Side-chain changes in a minibinder against a bacterial nucleotidyltransferase domain

The target was a bacterial nucleotidyltransferase domain with the sequence: MNNSFGIYEKSFNLIVKTLFSFPEIEKAWIFGSRALGNYKKGSDIDIALEGKNINLDTLANLSGLLNDELEIPYELDLIDIKNCDNTDLLTHIKQKGILFLNRTELPPSIREPLD

The starting binder had the sequence: NQIRKLIKFLEKVIKKAEKKLKETDDEEIKKELKKVIEYLQKVEDKLKKDKNKGFDSFKKALRAVLRAARRARKLIRRQ

Predicted structure:
């Protein structure tokens, strides 16, 4: 287990790979018990998603892949933070969520080694 | 108005499931579609009644909607 969330490495890699395969997903955070560190063996994986073009069809497709089709022995709960009006939930994600996927490029000063 | 968006999404899923019900000749798929449509309608009715519950209520509502949609999508895709 190579992560602080208590998720099998193979499963975590599948989650990351699957999320990355949806270009509309720009960022992802783990929140809830696995971000707080008080998870149990059977705890769900709570994931918050950010991206301009994420909608409920995106979430349904992702949920189908992650929860039904792929061999991931965890239940995943997906939230689109741009379409969530729950203030308490958003506050929790901002304060305790742990970013684990970011499609953002490296800063320009880093990615341009000049000749 | 996250609940209203969930209700609108459920109505779209119900329409797709009803279309598949009319198109399929498989009696087992028809039986399963009728059960899923009834389940989707029950989730929709609960959302219309139970507003403003806070963190756990919204997360539970979203989970129920996505679970219902996953069941419907499996049946809609079957031949």
């Amino acid at each position: 287990m190579n992560n602080s969330f208590g998720i099998y490495e193979k499963s975590f890699n599948l989650i990351v790979k699957t999320l990355f395969s949806f270009p509309e997903i720009e960022k992802a955070w783990i929140f809830g018990s696995r971000a707080l560190g008080n998870y149990k063996k059977g705890s769900d994986i709570d994931i918050a998603l950010e991206g301009k073009n994420i909608n409920l069809d995106t979430l349904a497709n992702l949920s189908g892949l992650l929860n039904d089709e792929l061999e991931i022995p965890y239940e995943l709960d997906l939230i689109d933070i741009k379409n969530c009006d729950n203030t308490d939930l958003l506050t929790h994600i901002k304060q305790k969520g742990i970013l684990f996927l970011n499609r953002t490029e490296l800063p320009p000063s880093i990615r341009e080694p000049l000749d | 108005n996250q609940i209203r968006k969930l209700i609108k999404f459920l109505e779209k899923v119900i329409k797709k499931a009803e279309k598949k019900l009319k198109e399929t000749d498989d009696e087992e798929i028809k039986k399963e579609l009728k059960k899923v449509i009834e389940y989707l309608q029950k989730v929709e009715d609960k959302l219309k009644k139970d507003k403003n519950k806070g963190f756990d209520s919204f997360k539970k509502a979203l989970r129920a909607v996505l679970r219902a949609a996953r069941r419907a999508r499996k049946l809609i895709r079957r031949q």

All complexes described here were modelled, so both the structures and the binding outcomes are predictions rather than measurements.

The first variant combined G54D, L62F, R63D and R70A, and was predicted to bind worse than the starting design. On the binder's third helix, Leu62 had rested against target Ile79, Arg63 had formed salt bridges with target Asp44 and Asp77, and Arg70 had paired with target Asp68 and Glu75. Gly54, in a loop, had no stable partner. The variant could not be placed reliably on the target. Removing positive charges and adding negative ones plausibly suited this acidic surface poorly, but no single change could be blamed. The starting design remained the running best.

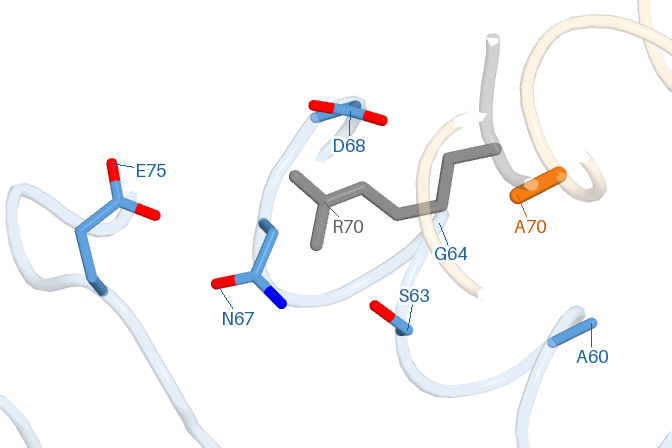
The binder's R70A change near target Ser63, Asp68 and Glu75, with the old side chain in gray, the new one in orange and target residues in blue. In every panel, a dashed line is a polar contact in that particular model; a bond that most other predictions lack is treated as absent in the text.

Together, K5R, R70G and K74R were predicted to boost binding, giving a new running best. Binder Arg5 lay against target Asn83, to which the lysine had hydrogen-bonded. Gly70 gave up the arginine's polar network and only grazed target Ala60 and Gly64. However, binder Arg74 turned a simple contact with target Asp68 into a salt bridge, and binder Arg67 gained one with target Glu75. Neighbouring arginines thus took over the acidic partners of Arg70, which may have made it dispensable.

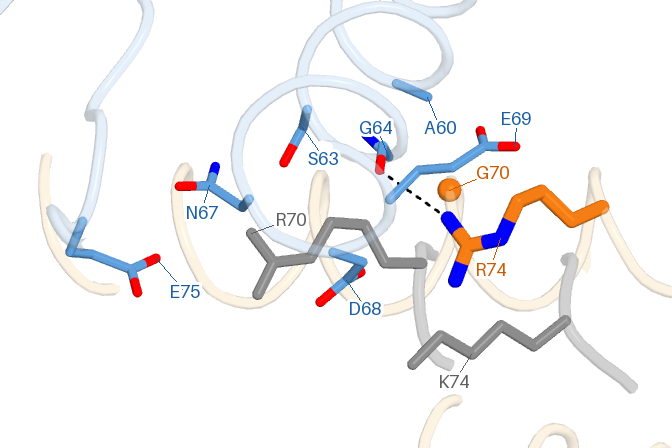
The binder's R70G and K74R changes, with target Gly64, Asp68, Glu69 and Glu75.

F55Y was expected to make little difference and was not kept. Either ring, near the start of the binder's third helix, leaned on target Leu89, and the added hydroxyl found no new partner.

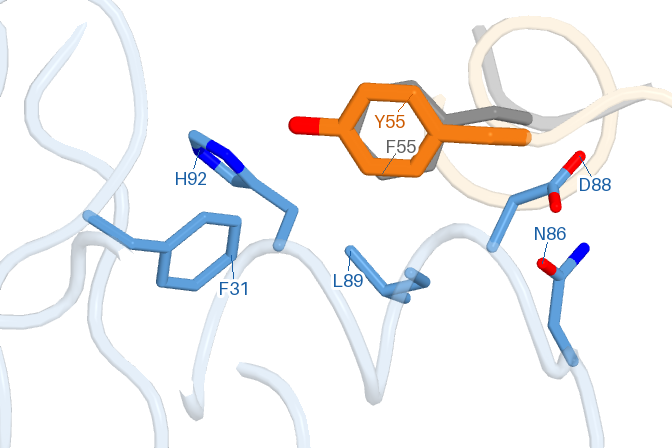
F55Y in the binder, beside target Asp88, Leu89 and His92.

Q2D was expected to help, and it was carried forward. Near the start of the first helix, Gln2 had hydrogen-bonded to the backbone of target Asn83, whereas Asp2 bonded to that of Asp85. This brought like charges together, but binder Arg5 also moved from target Asn83 into a salt bridge with Asp85. A short carboxylate is a good acceptor for backbone amides, and this fit, with the arginine nearby, may have outweighed the repulsion.

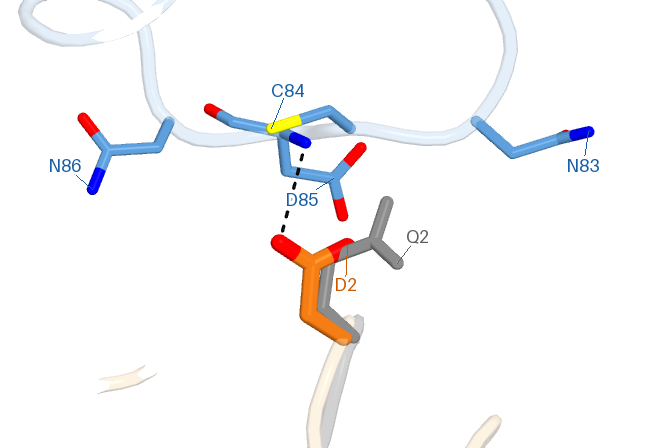
Q2D in the binder, with target Asn83, Cys84, Asp85 and Asn86.

A variant carrying N1S, K59M, L62N and L66V was predicted to bind better and became the running best. Binder Met59 exchanged the lysine's salt bridge with target Asp46 for hydrophobic contact with target Phe31, Ile79 and Leu89. Binder Asn62 stayed against target Ile79 and added a hydrogen bond to the backbone of Leu78, in a target strand. Val66 preserved the binder's contact with target Leu59, and Ser1, like the asparagine, only brushed target Asp85. The nonpolar burial and the backbone bond were plausible sources of the gain, although neither was tested alone.

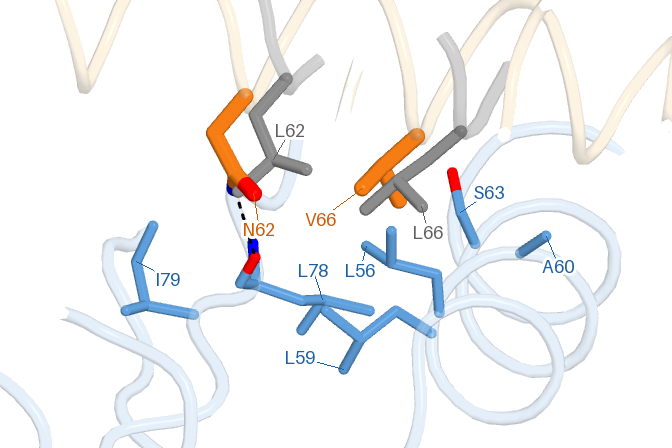
The binder's L66V and L62N changes, with target Leu59, Leu78 and Ile79.

F55M was predicted to boost binding and was retained. Where the phenylalanine had engaged only target Leu89, Met55 also reached target Asp88 and His92. A flexible side chain could probably follow the surface of this target helix more closely than either aromatic ring.

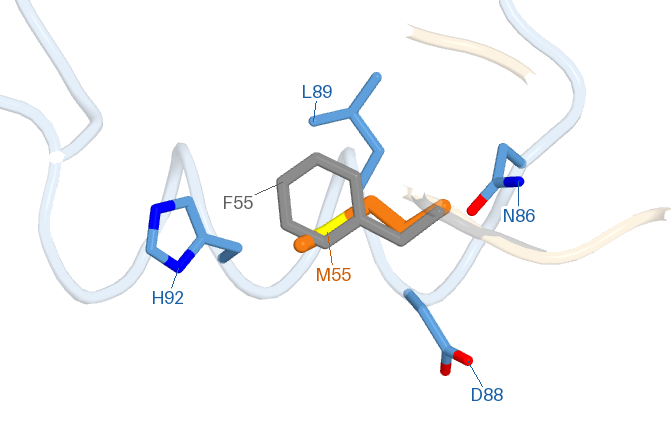
F55M in the binder, with target Asn86, Asp88, Leu89 and His92.

With R63K, predicted binding stayed about the same, and the arginine was kept. Binder Lys63 preserved the salt bridge to target Asp44 and still touched target Asp77, though without pairing with its charge. That particular bridge appeared to be expendable.

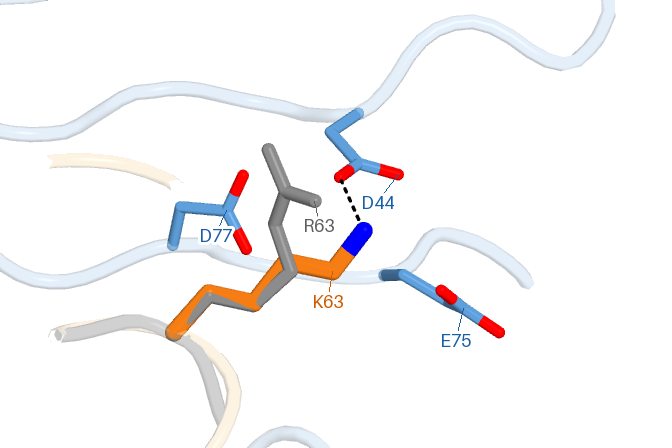
R63K in the binder, beside target Asp44, Glu75 and Asp77.

The combination of G54H, V66N, R71N and R73N was predicted to bind far worse and was discarded. Binder Asn71 lost the salt bridge to target Asp68, and binder Asn73 replaced the bridge to target Asp57 with hydrogen bonds to Asp57 and Asn61. Binder Asn66 bonded to the backbone of target Leu78 but set a polar amide against target Leu59. His54, like the glycine, had only glancing contact with target Asn86. The lost charge, the cost of burying an amide, or both could have outweighed the new hydrogen bonds.

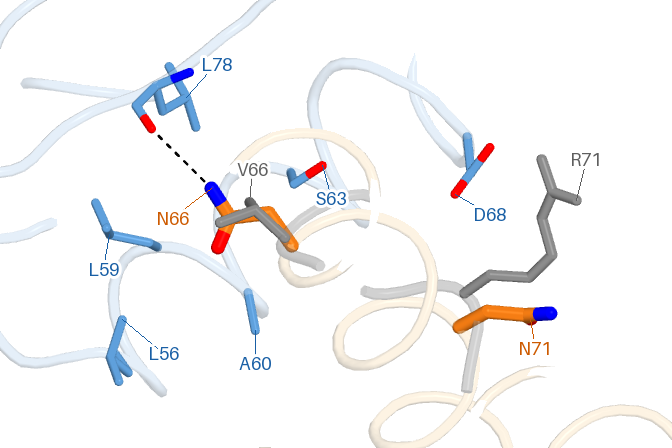
The binder's V66N and R71N changes, with target Leu59, Asp68 and Leu78.

I29L was expected neither to help nor to hurt, and was not adopted. The position lay on the binder's second helix, where neither side chain made lasting contact with the target.

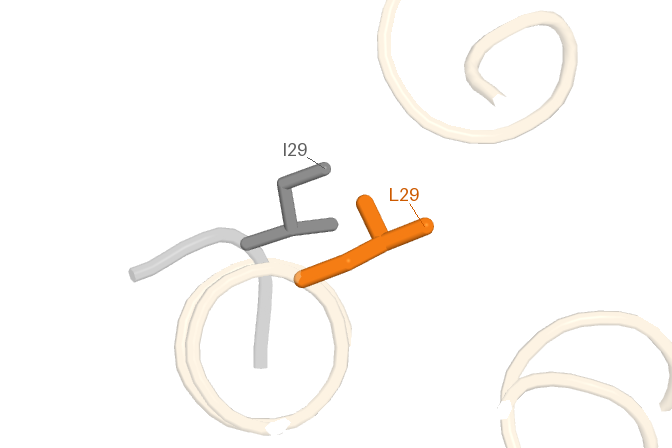
I29L in the binder, with no target residue near enough to be drawn.

K51R, K53L and R73F together left predicted binding essentially unchanged, so the running best stood. Binder loop position 51 engaged the target in neither form, while Leu53 lost a hydrogen bond from its backbone to target Asn86. Binder Phe73 gave up the salt bridge with target Asp57 but spread across Asp57, Ala60 and Asn61. The broader contact may have compensated for the lost polar interactions.

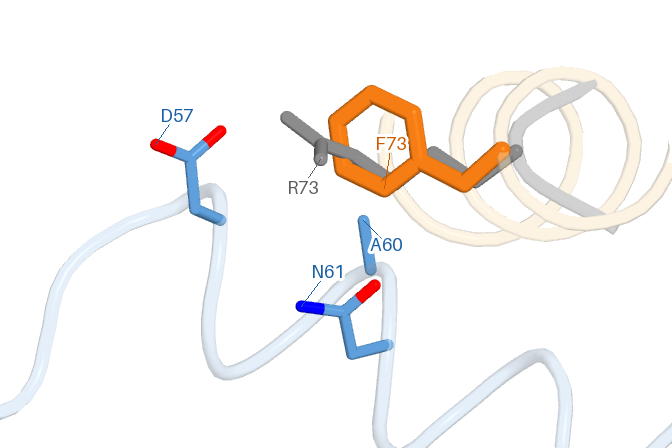
R73F in the binder, with target Asp57, Ala60 and Asn61.

The R63H variant was predicted to bind about as well as the running best and did not replace it. Binder His63 lost the bridges to target Asp44 and Asp77, but stayed against Asp77 and hydrogen-bonded to target Glu75. Binder Arg67 also shifted from Asp44 and Asp77 to target Asp68. This acidic patch seemed to accept several arrangements of polar partners.

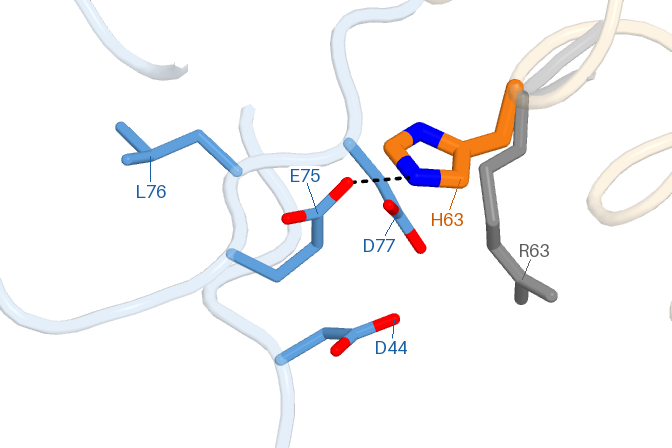
R63H in the binder, near target Asp44, Glu75 and Asp77.

L6M had no appreciable predicted effect, and the leucine stayed. On the binder's first helix, Leu6 had sat against target Leu56, which Met6 only skimmed. A close fit here was apparently not critical.

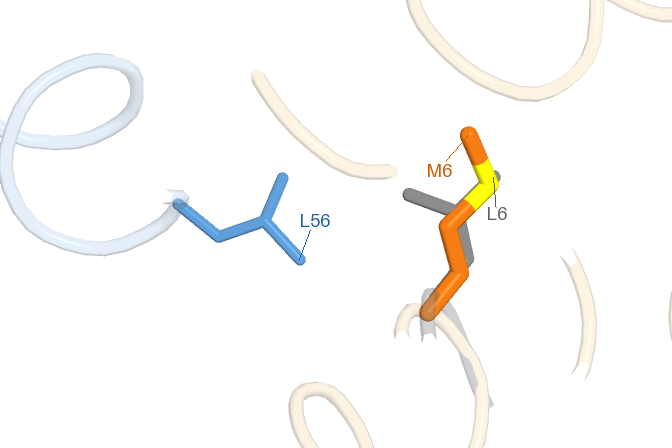
L6M in the binder, beside target Leu56.

Combining N62M, R63N and R73L was expected to hurt, and none was kept. Binder Met62 left target Ile79 and the backbone of Leu78 for target Leu56. Binder Asn63 offered target Asp77 a hydrogen bond in place of the arginine's salt bridges, and binder Leu73 traded the bridge with target Asp57 for contact with Ala60. Binder Asp2 also lost its bond to the backbone of target Asp85. Since other variants had tolerated replacing either arginine, the lost strand bond or the removal of both charges at once was a plausible cause.

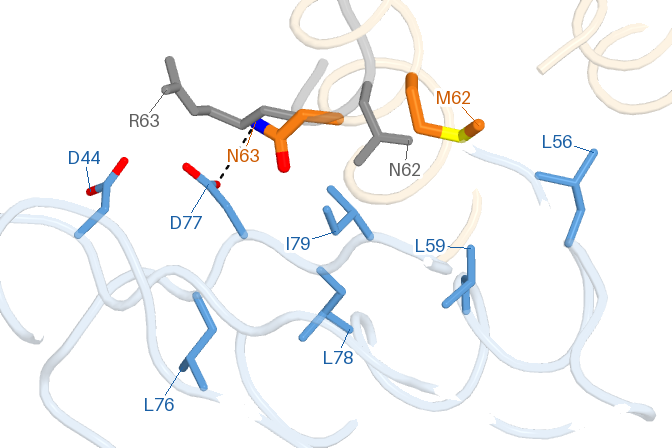
The binder's R63N and N62M changes, with target Leu56, Asp77, Leu78 and Ile79.

D2N was predicted to diminish binding, so the aspartate remained. Binder Asp2 had touched target Cys84 and hydrogen-bonded to the backbone of target Asp85 and Asn86. Asn2 bonded to the Asp85 side chain instead, and binder Arg5 lost its salt bridge to that residue. Relieving the repulsion between like charges apparently did not repay the loss of this network.

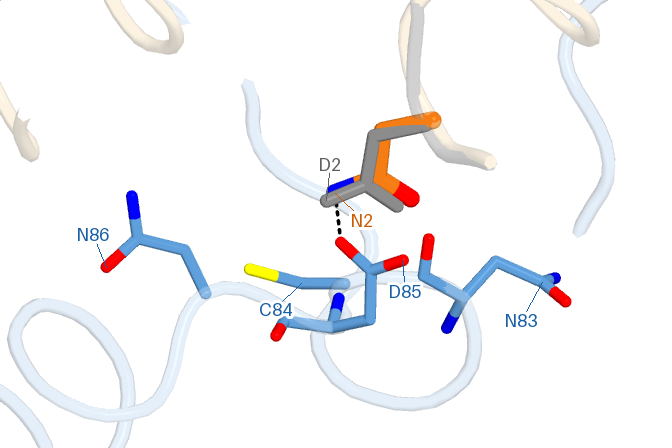
D2N in the binder, with target Cys84, Asp85 and Asn86.

A variant with S1N, D2F and A69W was predicted to bind worse and was set aside. Binder position 1 remained marginal. Phe2 lay against target Asn83 and bonded to Asp85 through its own backbone, but its ring could not reproduce the carboxylate's hydrogen bonds. Binder Ala69 had scarcely reached target Ala60, whereas Trp69 met target Leu56 and hydrogen-bonded to Asp57. Binder Leu6 and Phe9 lost contacts in that same region, suggesting that the bulky indole displaced them. The effects at the two sites could not be separated.

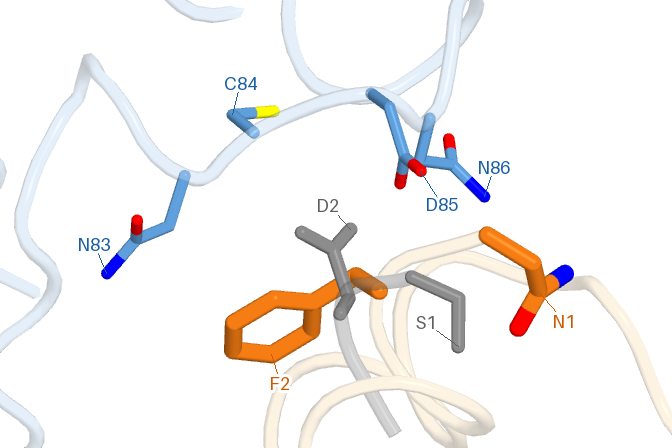
The binder's D2F and S1N changes, with target Asn83, Asp85 and Asn86.

For K12R the prediction was essentially neutral, and the lysine was retained. Both side chains bridged from the binder's first helix to target Asp57, so either positive group seemed to serve.

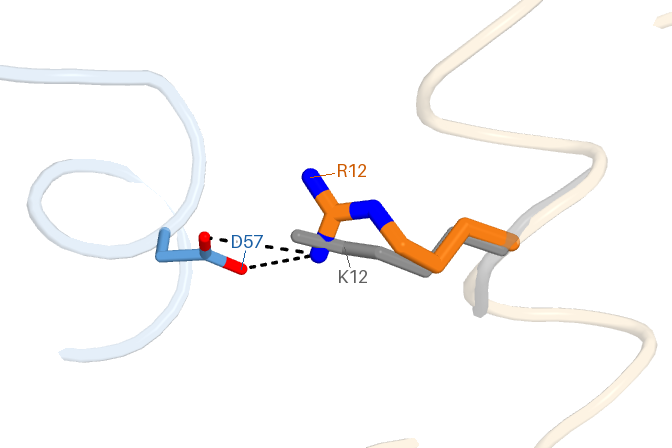
K12R in the binder, beside target Asp57.

K34R, M55R and R74S were jointly predicted to diminish binding and were not carried forward. Position 34, on the binder's second helix, had no regular partner before or after. Binder Arg55 abandoned target Asp88, Leu89 and His92 for Asn86. Binder Ser74 reduced the salt bridge with target Glu69 to a hydrogen bond and no longer reached target Gly64 or Asp68. The binder's Asp2 and Arg5 also lost contacts, although its Arg77 gained a bridge to Glu69. Losing the nonpolar contact with Leu89 may have contributed, but the changes were not isolated.

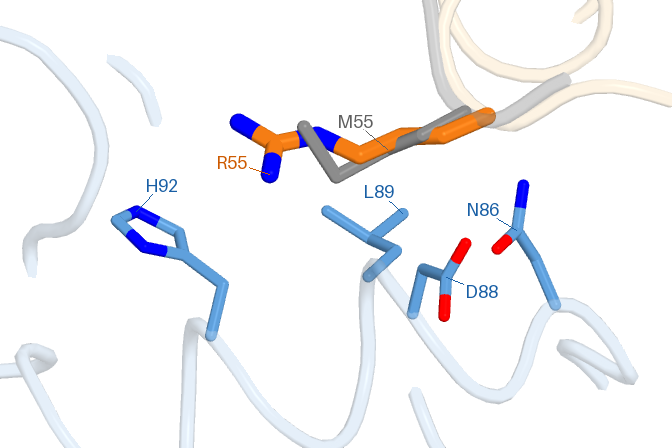
M55R in the binder, with target Asn86, Asp88, Leu89 and His92.

F9Y was expected to leave binding much as it was, and was not adopted. On the binder's first helix, Tyr9 stayed against target Leu56 and Asp57, gaining a hydrogen bond to Asp57 but losing contact with target Ala60. The gain and loss may have cancelled.

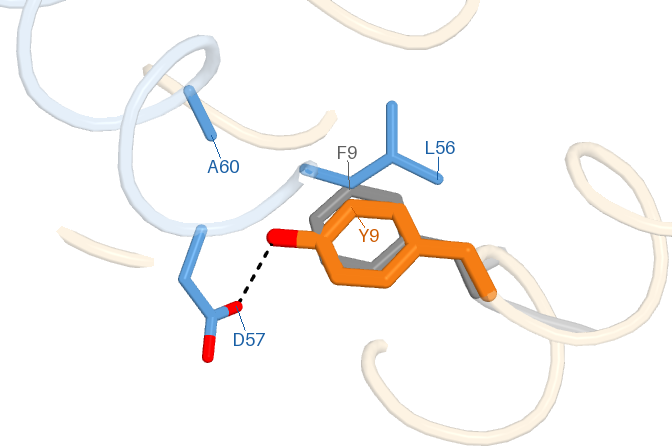
F9Y in the binder, with target Leu56, Asp57 and Ala60.

The best design overall was the one produced by F55M, and it was predicted to bind far better than the start. It carried N1S, Q2D, K5R, F55M, K59M, L62N, L66V, R70G and K74R, giving the sequence: SDIRRLIKFLEKVIKKAEKKLKETDDEEIKKELKKVIEYLQKVEDKLKKDKNKGMDSFMKANRAVVRAAGRARRLIRRQ

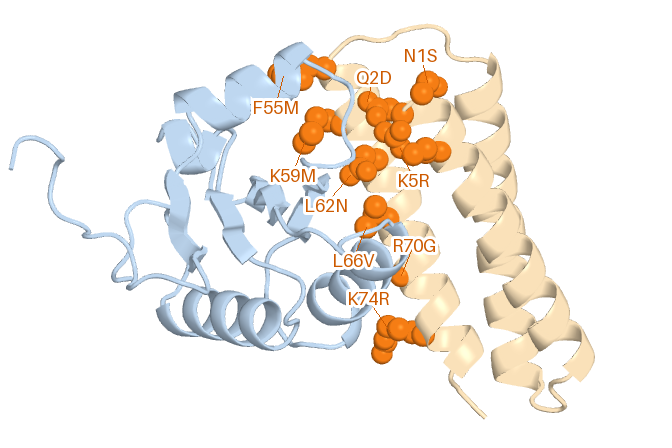
The whole final complex, with the target in pale blue, the binder in pale orange and side chains that differ from the start as orange spheres.

The predictions favored a binder that engaged this target through its first and third helices. The clearest evidence, from single changes, concerned binder positions 2 and 55. Position 2 did best with an aspartate that bonded to the backbone of target Asp85 and Asn86, with binder Arg5 alongside. Position 55 did best with a flexible, nonpolar methionine against target Asp88, Leu89 and His92. Combined changes also supported binder Met59 on the target's hydrophobic patch of Phe31, Ile79 and Leu89, binder Asn62 at the backbone of target Leu78, and binder Val66 against target Leu59.

Around these contacts, the predictions favored basic side chains at binder positions 12, 63, 67, 71, 73 and 74, facing target Asp44, Asp57, Asp68, Glu69, Glu75 and Asp77. There was some latitude, since position 63 accepted lysine or histidine, and combined variants accommodated glycine at 70 and phenylalanine at 73. Binder Leu6 and Phe9, which covered target Leu56, tolerated conservative changes. The predictions argued against replacing binder Asp2, even with its amide. With less certainty about individual causes, they also disfavored removing several arginines at once, placing an acid at 63, a charge at 55 or a polar group at 66, giving up the strand hydrogen bond at 62, and adding bulk at 69.